# Nanobody design review: an XRE family transcriptional regulator from Coriobacteriales

Target sequence, possibly one domain of the protein: MPGLKEVRTSKAAEAKQFTVKAMADVLGVSEPTYRKFEADPDRLTLAQAKTLAKHLGCRVEDLFYLPVNVS

Starting nanobody, numbered sequentially along the chain: QVQLQESGGGLVQAGGSLRLSCAASGTIFKILISGWYRQAPGKERELVAGIAFDGSTNYADSVKGRFTISRDNAKNTVYLQMNSLKPEDTAVYYCAVYVYLPGSPVPFTLYWGQGTQVTVSS

This is the structural model for those sequences.
């Protein structure tokens, strides 16, 4: 489970549709708000998660990850 | 919501084995990712092993070859088989699950168990 940021960045090297701006536009949110979702996918609604997964061509569960260390 | 019950911890001599279990129960939910963490005194809680919904696994370098994560989806239970235990494996072990809760205002949530002590004596 790579998580939302990793799924997007693995695709964004050459593709404008996967920039932070494009992802924020897809959800109708600001770029700072979108960056909060990448930092903490728990903030996503199910509708937002499904929209991002469809846009990225991945499963909803791919947007989530287990952190390596927890303070 | 969701409750996690760990079991299987205890005191064991170095070289021994333990099997941890974590049973999830509660309202309707789907487990996306399950994992085991551990925390020794004065240290951060660290991921030991994870298993995704599709069965793919990952392990911390310090436990590869000795620990095996597995699960039973029908029972909503995740297991950690710990073999060749060493004193440095001494820690509180925590089950963690990333779940989808349909109908919740926060539908994607990481839940934690209470922890189970594993102590490996030399």
């Amino acid at each position: 489970m790579p998580g939302l940021k990793e799924v997007r960045t693995s695709k964004a090297a050459e593709a404008k549709q996967f920039t932070v701006k494009a992802m924020a536009d897809v959800l109708g949110v600001s770029e700072p708000t979108y960056r909060k979702f990448e930092a903490d996918p728990d903030r996503l609604t199910l509708a937002q998660a499904k929209t991002l997964a469809k846009h990225l061509g991945c499963r909803v569960e791919d947007l989530f990850y287990l952190p390596v260390n927890v303070s | 919501q969701v409750q996690l019950q760990e079991s299987g911890g205890g005191l064991v001599q170095a070289g021994g084995s333990l099997r941890l279990s974590c049973a999830a129960s509660g309202t309707i939910f789907k487990i996306l990712i399950s994992g085991w963490y551990r925390q020794a005194p004065g240290k951060e809680r660290e991921l030991v092993a994870g298993i995704a919904f599709d069965g793919s696994t990952n392990y911390a370098d310090s436990v590869k070859g000795r620990f095996t994560i597995s699960r039973d989806n029908a029972k909503n239970t995740v297991y950690l088989q710990m073999n060749s235990l060493k004193p440095e494996d001494t820690a509180v072990y925590y089950c963690a699950v990333y779940v989808y809760l349909p109908g919740s205002p926060v539908p994607f949530t990481l839940y934690w168990g209470q922890g189970t002590q594993v102590t490996v004596s030399s």

All structures and binding outcomes described here were computed, and none was measured.

## CDR1 and CDR3 around target Leu66, Asp42 and Leu46

Design 1. Following p.Gly35Ile, the complex was predicted to be less stable than with the starting nanobody, which remained the template, the best design so far. Gly35 in CDR1 had only grazed target Leu66, and the mutant could not be placed reliably. There may have been too little room for a branched side chain.

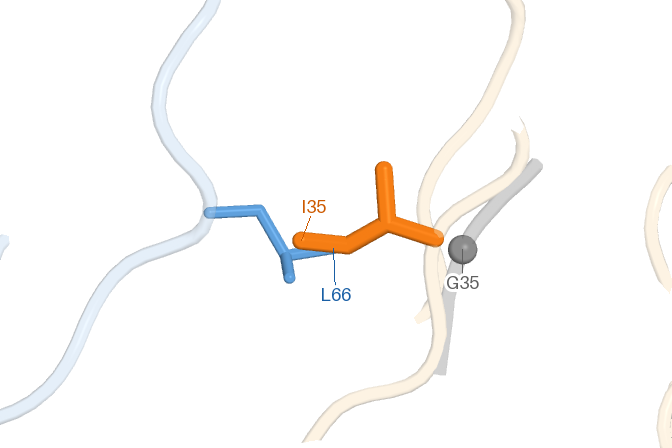
The p.Gly35Ile variant overlaid on the template's pose near target Leu66, with the old residue gray, the new one orange and the target blue. Each close-up shows one of several predicted models, with close polar atoms joined by dashes; the text follows the consensus of the predictions, so the two can differ.

Design 2. With p.Pro105Thr, predicted binding was essentially unaffected, and the template was kept. Neither residue made a lasting target contact from this CDR3 position, so the proline ring appeared dispensable in this background.

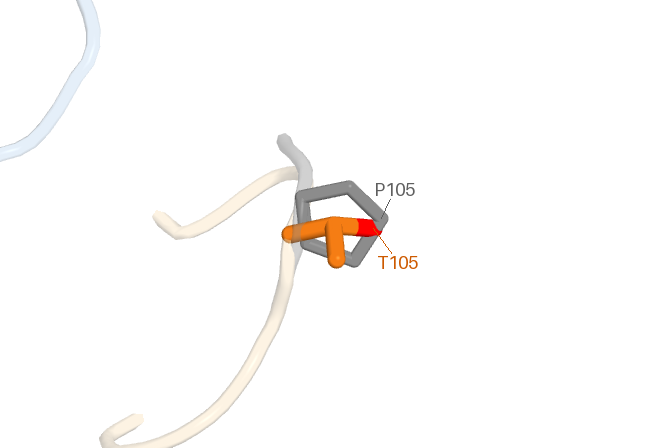
The p.Pro105Thr site, with no target residue near enough to draw.

Design 3. Carrying p.Leu110Asn, the nanobody was predicted to bind more loosely, and the mutation was dropped. Leu110 in CDR3 had lain at the fringe of target Asp42, Leu66 and Pro67. Such faint contacts did not explain the loss, and the asparagine variant gave no dependable pose.

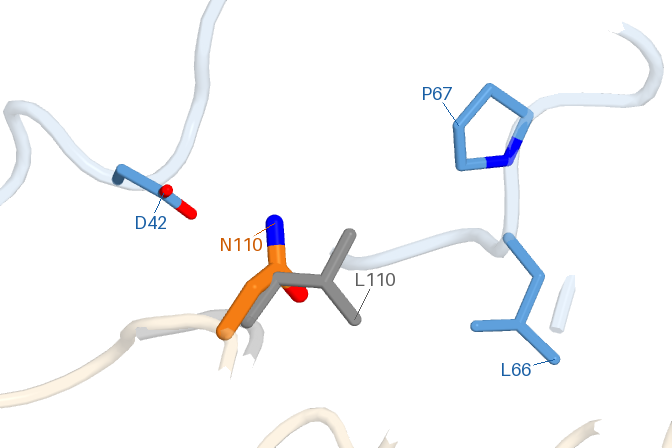
The p.Leu110Asn variant overlaid on the template's pose beside target Asp42, Leu66 and Pro67.

Design 4. When p.Thr109Asn was applied, predicted binding went down, so the template stood. Thr109 in CDR3 had only brushed target Asp42, and the mutant's placement was uncertain. Threonine's branched side chain favors an extended backbone, so the cost may have come through loop shape.

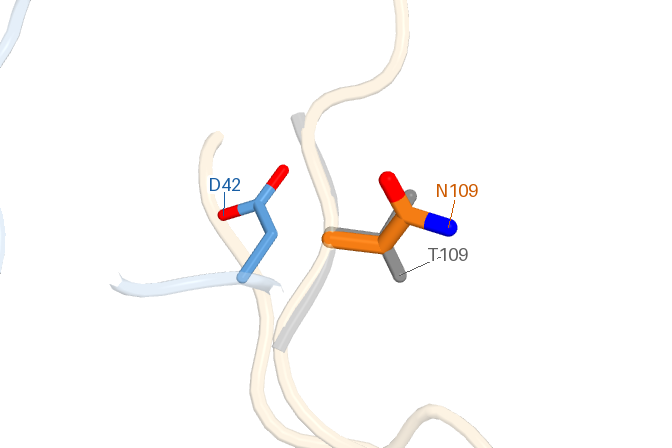
The p.Thr109Asn variant overlaid on the template's pose beside target Asp42.

Design 5. The change was p.Pro107Ala, and the predicted hold on the target was neither tighter nor looser. Pro107 in CDR3 had rested against target Leu46. Alanine might have preserved some of that nonpolar contact, but its pose was too uncertain to tell. Proline was retained.

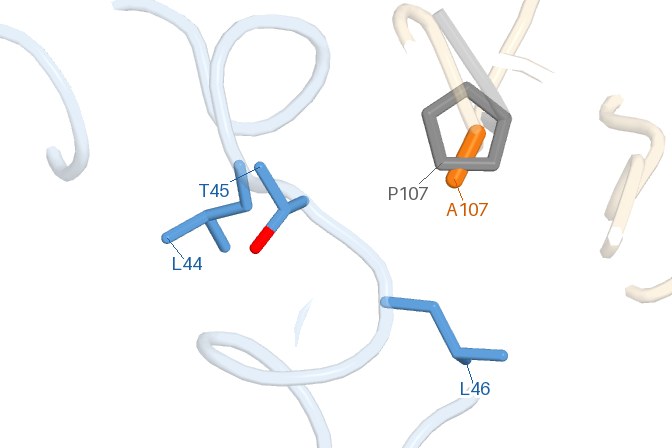
The p.Pro107Ala site with target Leu44, Thr45 and Leu46.

Design 6. Following p.Ala52Leu + p.Tyr98Val + p.Leu110Phe, the modelled complex was less stable, and none of the mutations was kept. In the template, Ala52 in CDR2 lay against target Met1, while Leu110 was peripheral. Tyr98 in CDR3 hydrogen-bonded to target Asp42 and also packed against target Phe64 and Tyr65. Valine could supply neither that bond nor that reach, but without a reliable pose, crowding from the two enlarged residues was equally plausible.

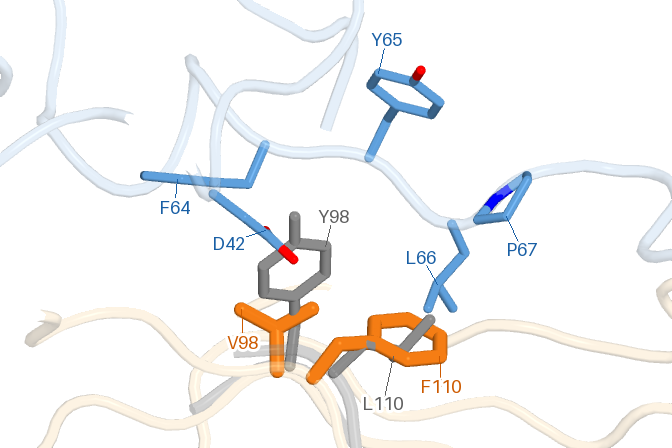
The p.Tyr98Val + p.Leu110Phe mutations overlaid on the template's pose, with target Asp42, Phe64, Tyr65, Leu66 and Pro67.

Design 7. With p.Tyr100Met, predicted binding improved greatly, and this design became the template. Methionine packed against target Leu46 just as tyrosine had, but binder Pro105 gained a backbone-to-backbone hydrogen bond with that same leucine. A flexible, nonpolar chain in place of a bulky ring may have let CDR3 settle more closely against the target.

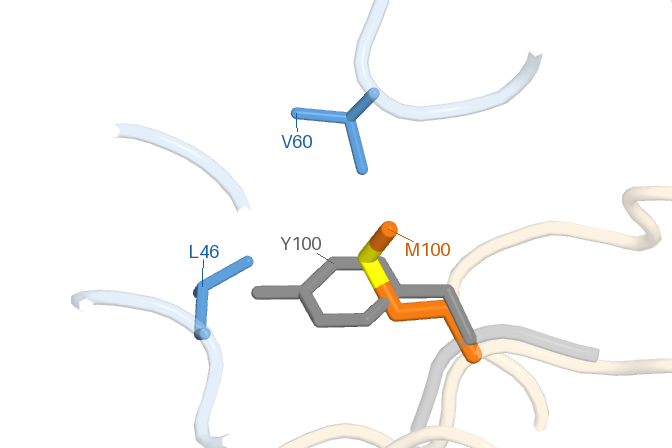
The p.Tyr100Met site with target Leu46 and Val60.

## The acidic sites at target Asp42 and Glu61

Design 8. Carrying p.Asp54Trp + p.Tyr98Lys + p.Val106Arg, the nanobody was predicted to bind more tightly, and all three mutations entered the template. In CDR2, Asp54 had formed a salt bridge with target Arg59. Trp54 gave that up but packed against target Arg59 and Glu61, hydrogen-bonding to the latter. Lys98 replaced tyrosine's hydrogen bond to target Asp42 with a salt bridge, kept the packing against target Phe64 and bonded to the backbone of target Tyr65. Binder position 106 stayed marginal.

The binder lost the salt bridge from Lys30 to target Glu61, along with the Pro105 backbone bond. Lysine's charged tip and hydrocarbon stem seemed well suited to an acid beside an aromatic patch, although the gain could not be assigned to one mutation.

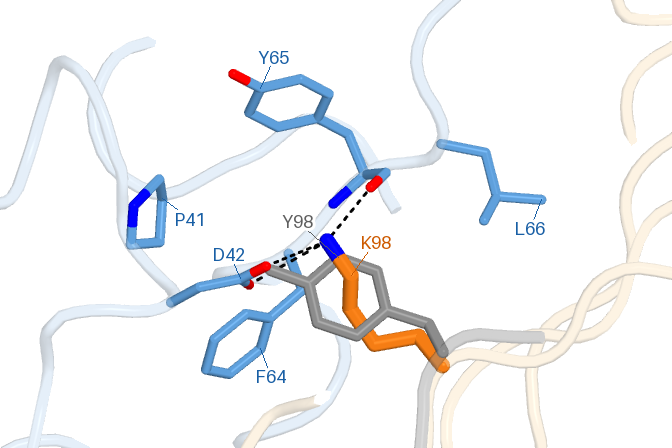
The p.Tyr98Lys site with target Pro41, Asp42, Phe64, Tyr65 and Leu66.

Design 9. When p.Thr109Ser + p.Leu110Ser was applied, predicted binding went up, and the pair joined the template. Leu110 had only skimmed target Leu66, whereas Ser110 hydrogen-bonded to target Asp42 through both backbone and side chain. Ser109 came just within reach of that acid, where threonine had made no lasting contact.

Binder Lys30 regained its salt bridge to target Glu61, and binder Phe53 packed there too. In exchange, Ile33 left target Phe64, and Trp54 and Lys98 lost hydrogen bonds to target Glu61 and Tyr65, respectively. Since asparagine at 110 had fared poorly in an earlier background, serine's compact hydroxyl may have mattered more than polarity alone, though neither serine was tested separately.

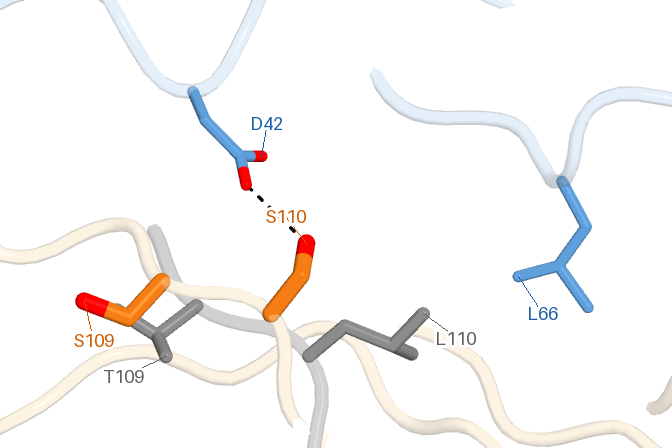
The p.Thr109Ser + p.Leu110Ser sites with target Asp42 and Leu66.

Design 10. The change was p.Ile33Leu + p.Phe108His + p.Ser110Asp, and the predicted hold was far looser, leaving the template unchanged. Ile33 in CDR1 had contacted target Met1, Tyr65 and Leu66. Phe108 in CDR3 had occupied a largely nonpolar site formed by target Asp42, Leu44, Leu46, Ala49, Val60 and Phe64. No trustworthy pose emerged, but histidine was probably too polar for that site, and Asp110 would have set a negative charge where serine had bonded to target Asp42.

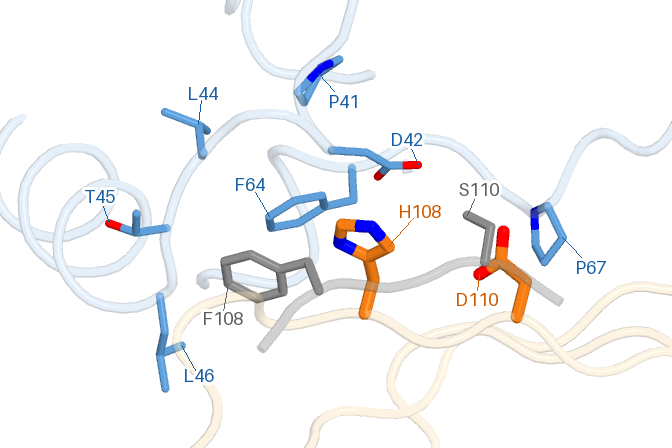
The p.Phe108His + p.Ser110Asp sites with target residues including Asp42, Leu44, Leu46 and Phe64.

## The CDR loops across target Leu46, Arg59 and Phe64

Design 11. Following p.Pro107Thr, the complex was predicted to be much less stable, and proline stayed. Threonine lost the packing against target Leu46 and found no steady replacement. Farther away, binder Lys30 left target Glu61 and binder Ile33 shifted from target Tyr65 to Phe64. New packing by binder Lys98 and Met100 did not compensate. Alanine had been tolerated in the starting nanobody, so either threonine's polar, branched side chain fitted poorly or the remodelled loop depended more on proline.

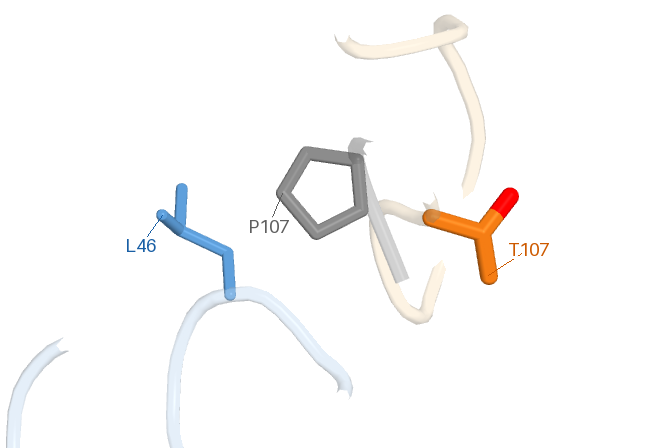
The p.Pro107Thr site with target Leu46.

Design 12. With p.Ile33Val + p.Trp54Gly + p.Lys98Tyr, predicted binding suffered badly, and the set was discarded. Val33 touched target Phe64 and Leu66 but no longer Met1 or Tyr65. Gly54 lost tryptophan's packing against target Arg59 and Glu61. Tyr98 lay against target Asp42 and Phe64 without a salt bridge, and binder Ser110 lost a hydrogen bond to that aspartate. Weakening both acidic sites at once probably contributed.

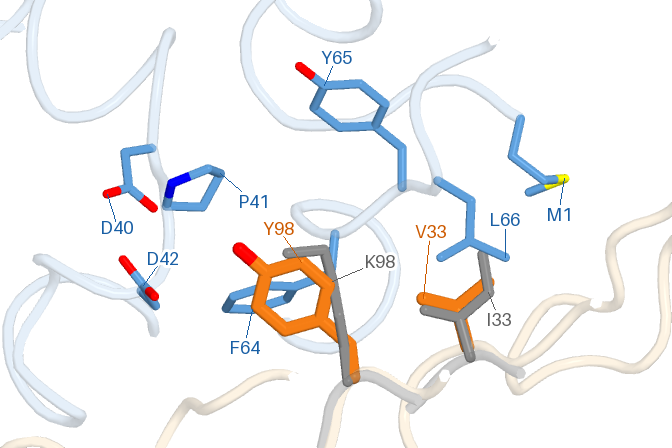
The p.Ile33Val + p.Lys98Tyr sites with target residues including Met1, Asp42, Phe64, Tyr65 and Leu66.

Design 13. Carrying p.Trp54Gly + p.Pro105Gly + p.Arg106Val, the nanobody was predicted to bind far more loosely and was set aside. Gly54 scarcely reached target Arg59, and binder positions 30, 53 and 54 all stopped packing against target Glu61. Gly105 preserved the backbone bond to target Leu46, which Pro105 again made in this template. Val106 kept arginine's contact with target Thr45 but lost its hydrogen bond to the backbone of target Arg43. Removing tryptophan was a plausible cause, though that lost bond or a floppier CDR3 could also have counted.

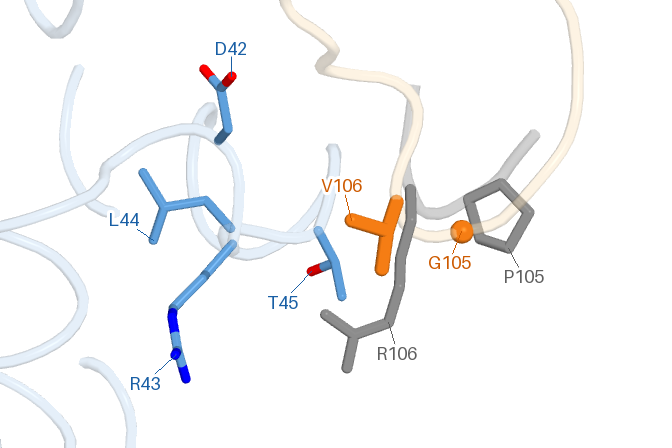
The p.Pro105Gly + p.Arg106Val sites with target Asp42, Arg43, Leu44 and Thr45.

Design 14. When p.Ala52Val + p.Trp54Tyr + p.Pro107Ile was applied, predicted binding fell sharply, so the template stood. Val52 lost alanine's contact with target Met1. Tyr54 still packed against target Arg59 and Glu61, and Ile107 against target Leu46. However, binder Pro105 lost its backbone bond and binder Arg106 left target Thr45, suggesting that CDR3 had shifted despite the preserved packing.

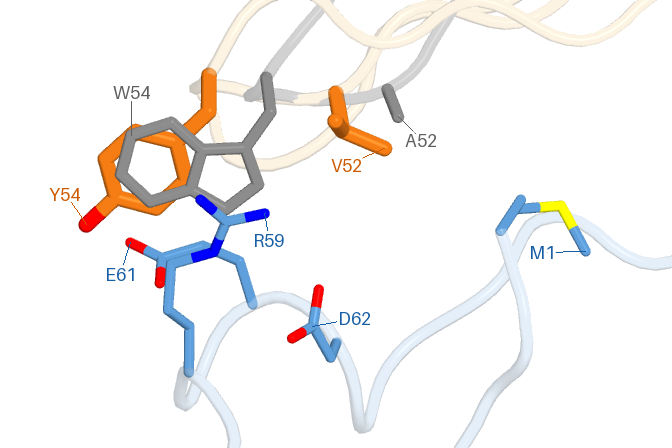
The p.Ala52Val + p.Trp54Tyr sites with target Met1, Arg59, Glu61 and Asp62.

Design 15. The change was p.Lys98Tyr + p.Pro105Ser, and the predicted hold was much looser, so neither was adopted. The variant could not be positioned with confidence. Tyrosine could not have kept lysine's salt bridge to target Asp42, whereas serine could in principle have kept proline's backbone bond to target Leu46. That made position 98 the likelier cause, without isolating it.

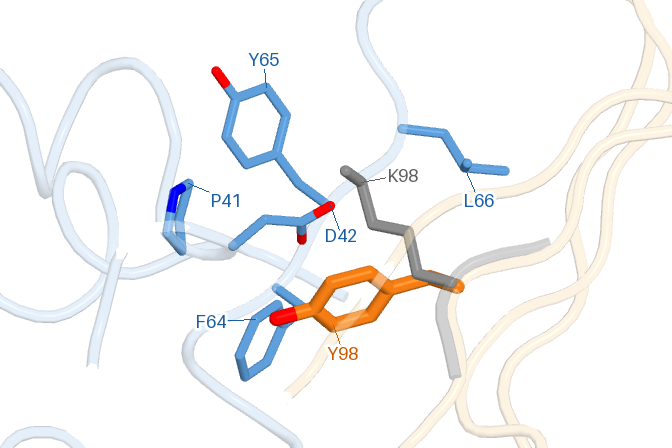
The p.Lys98Tyr mutation overlaid on the template's pose, with target Pro41, Asp42, Phe64, Tyr65 and Leu66.

Design 16. Following p.Ile33Ala, the modelled complex was about equally stable, and the template kept isoleucine. Alanine lost target Met1 but still met target Tyr65 and Leu66. Binder Trp54 gained a hydrogen bond to target Asp62, while binder Lys30, Tyr37 and Arg45 lost interactions with target Glu61, Pro67 and Val70, respectively. Bulk at position 33 therefore seemed unnecessary.

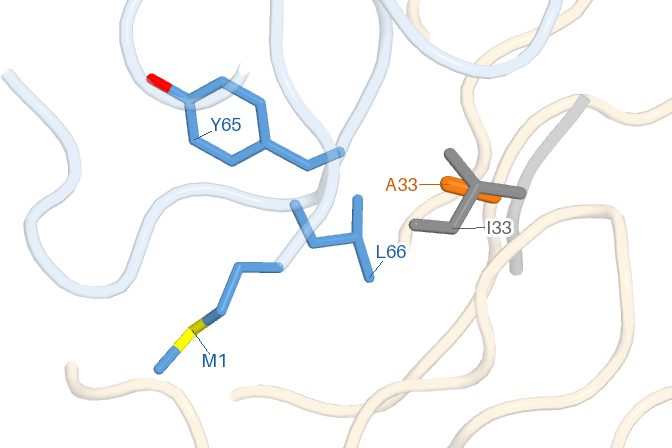
The p.Ile33Ala site with target Met1, Tyr65 and Leu66.

Design 17. With p.Lys30His + p.Lys98His + p.Pro105Ile, predicted binding suffered heavily, and the template was retained. Binder Lys30 and Lys98 had formed salt bridges with target Glu61 and Asp42, and histidine, shorter and mostly uncharged at neutral pH, probably replaced neither. With no reliable pose, it was unclear whether Ile105 kept the backbone bond to target Leu46.

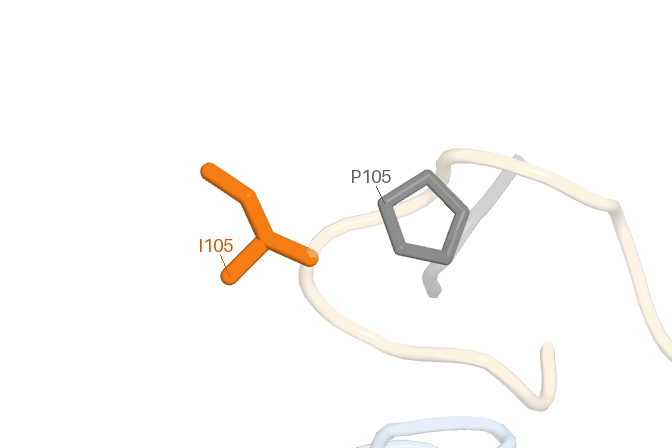
The p.Pro105Ile mutation overlaid on the template's pose, with no target residue near enough to draw.

Design 18. Carrying p.Gly50Met + p.Phe108Val, the nanobody was predicted to bind much more loosely, and both mutations were dropped. In CDR2, Gly50 had grazed target Leu66, whereas Met50 packed against target Met1. Of phenylalanine's broad site, Val108 reached only target Phe64. Binder Lys30 and Lys98 lost packing and Pro105 lost its backbone bond, although binder Ile33 and Pro107 gained contacts. An underfilled nonpolar site was the likeliest explanation, but methionine's added bulk could not be excluded.

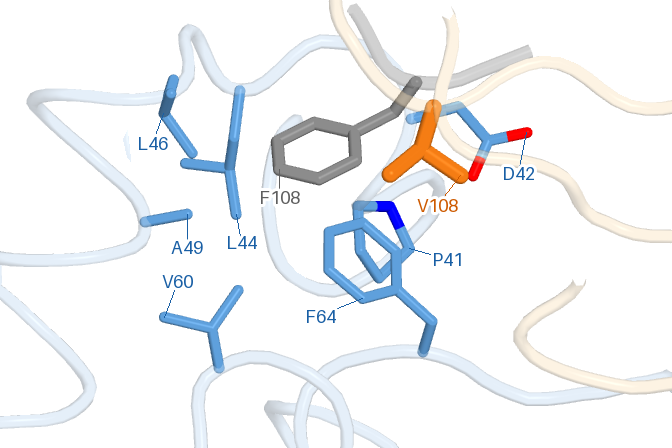
The p.Phe108Val site with target residues including Leu44, Leu46, Ala49, Val60 and Phe64.

## The whole interface

Design 9 was the best overall, carrying p.Asp54Trp + p.Tyr98Lys + p.Tyr100Met + p.Val106Arg + p.Thr109Ser + p.Leu110Ser. Its predicted binding was far better than the starting nanobody's, and its interface was modelled with moderate confidence.

Final sequence: QVQLQESGGGLVQAGGSLRLSCAASGTIFKILISGWYRQAPGKERELVAGIAFWGSTNYADSVKGRFTISRDNAKNTVYLQMNSLKPEDTAVYYCAVKVMLPGSPRPFSSYWGQGTQVTVSS

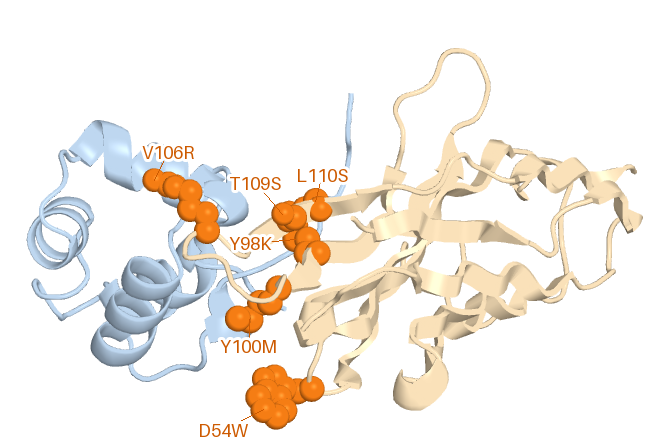
The final complex, with the target pale blue, the binder pale orange and side chains that differ from the start as orange spheres.

The predictions favored a large nonpolar ring at binder position 108, seated among target Leu44, Leu46, Ala49, Val60 and Phe64. Beside it, they favored meeting target Asp42 with a positive charge and a small hydrogen-bond donor, supplied by Lys98 and Ser110. Around target Arg59 and Glu61, they favored aromatic packing from Trp54, with binder Phe53 and Lys30 also engaging the glutamate. These preferences all came from combined mutations. The only isolated gain was methionine at 100, which may have acted through loop fit, since it was not a steady contact in the final model.

Binder residues 105 to 107 ran along target Arg43 to Leu46. Framework residues Tyr37, Arg45, Leu47 and Trp112 held the target's tail from Leu66 to Val70 through packing and backbone hydrogen bonds, but were never varied.

The predictions disfavored isoleucine at binder position 35, threonine at 107 and asparagine at 109 or 110. Within combinations, they also disfavored replacing Lys98 or Trp54, enlarging Ala52, putting a smaller or polar residue at 108, and placing an acid at 110 next to target Asp42.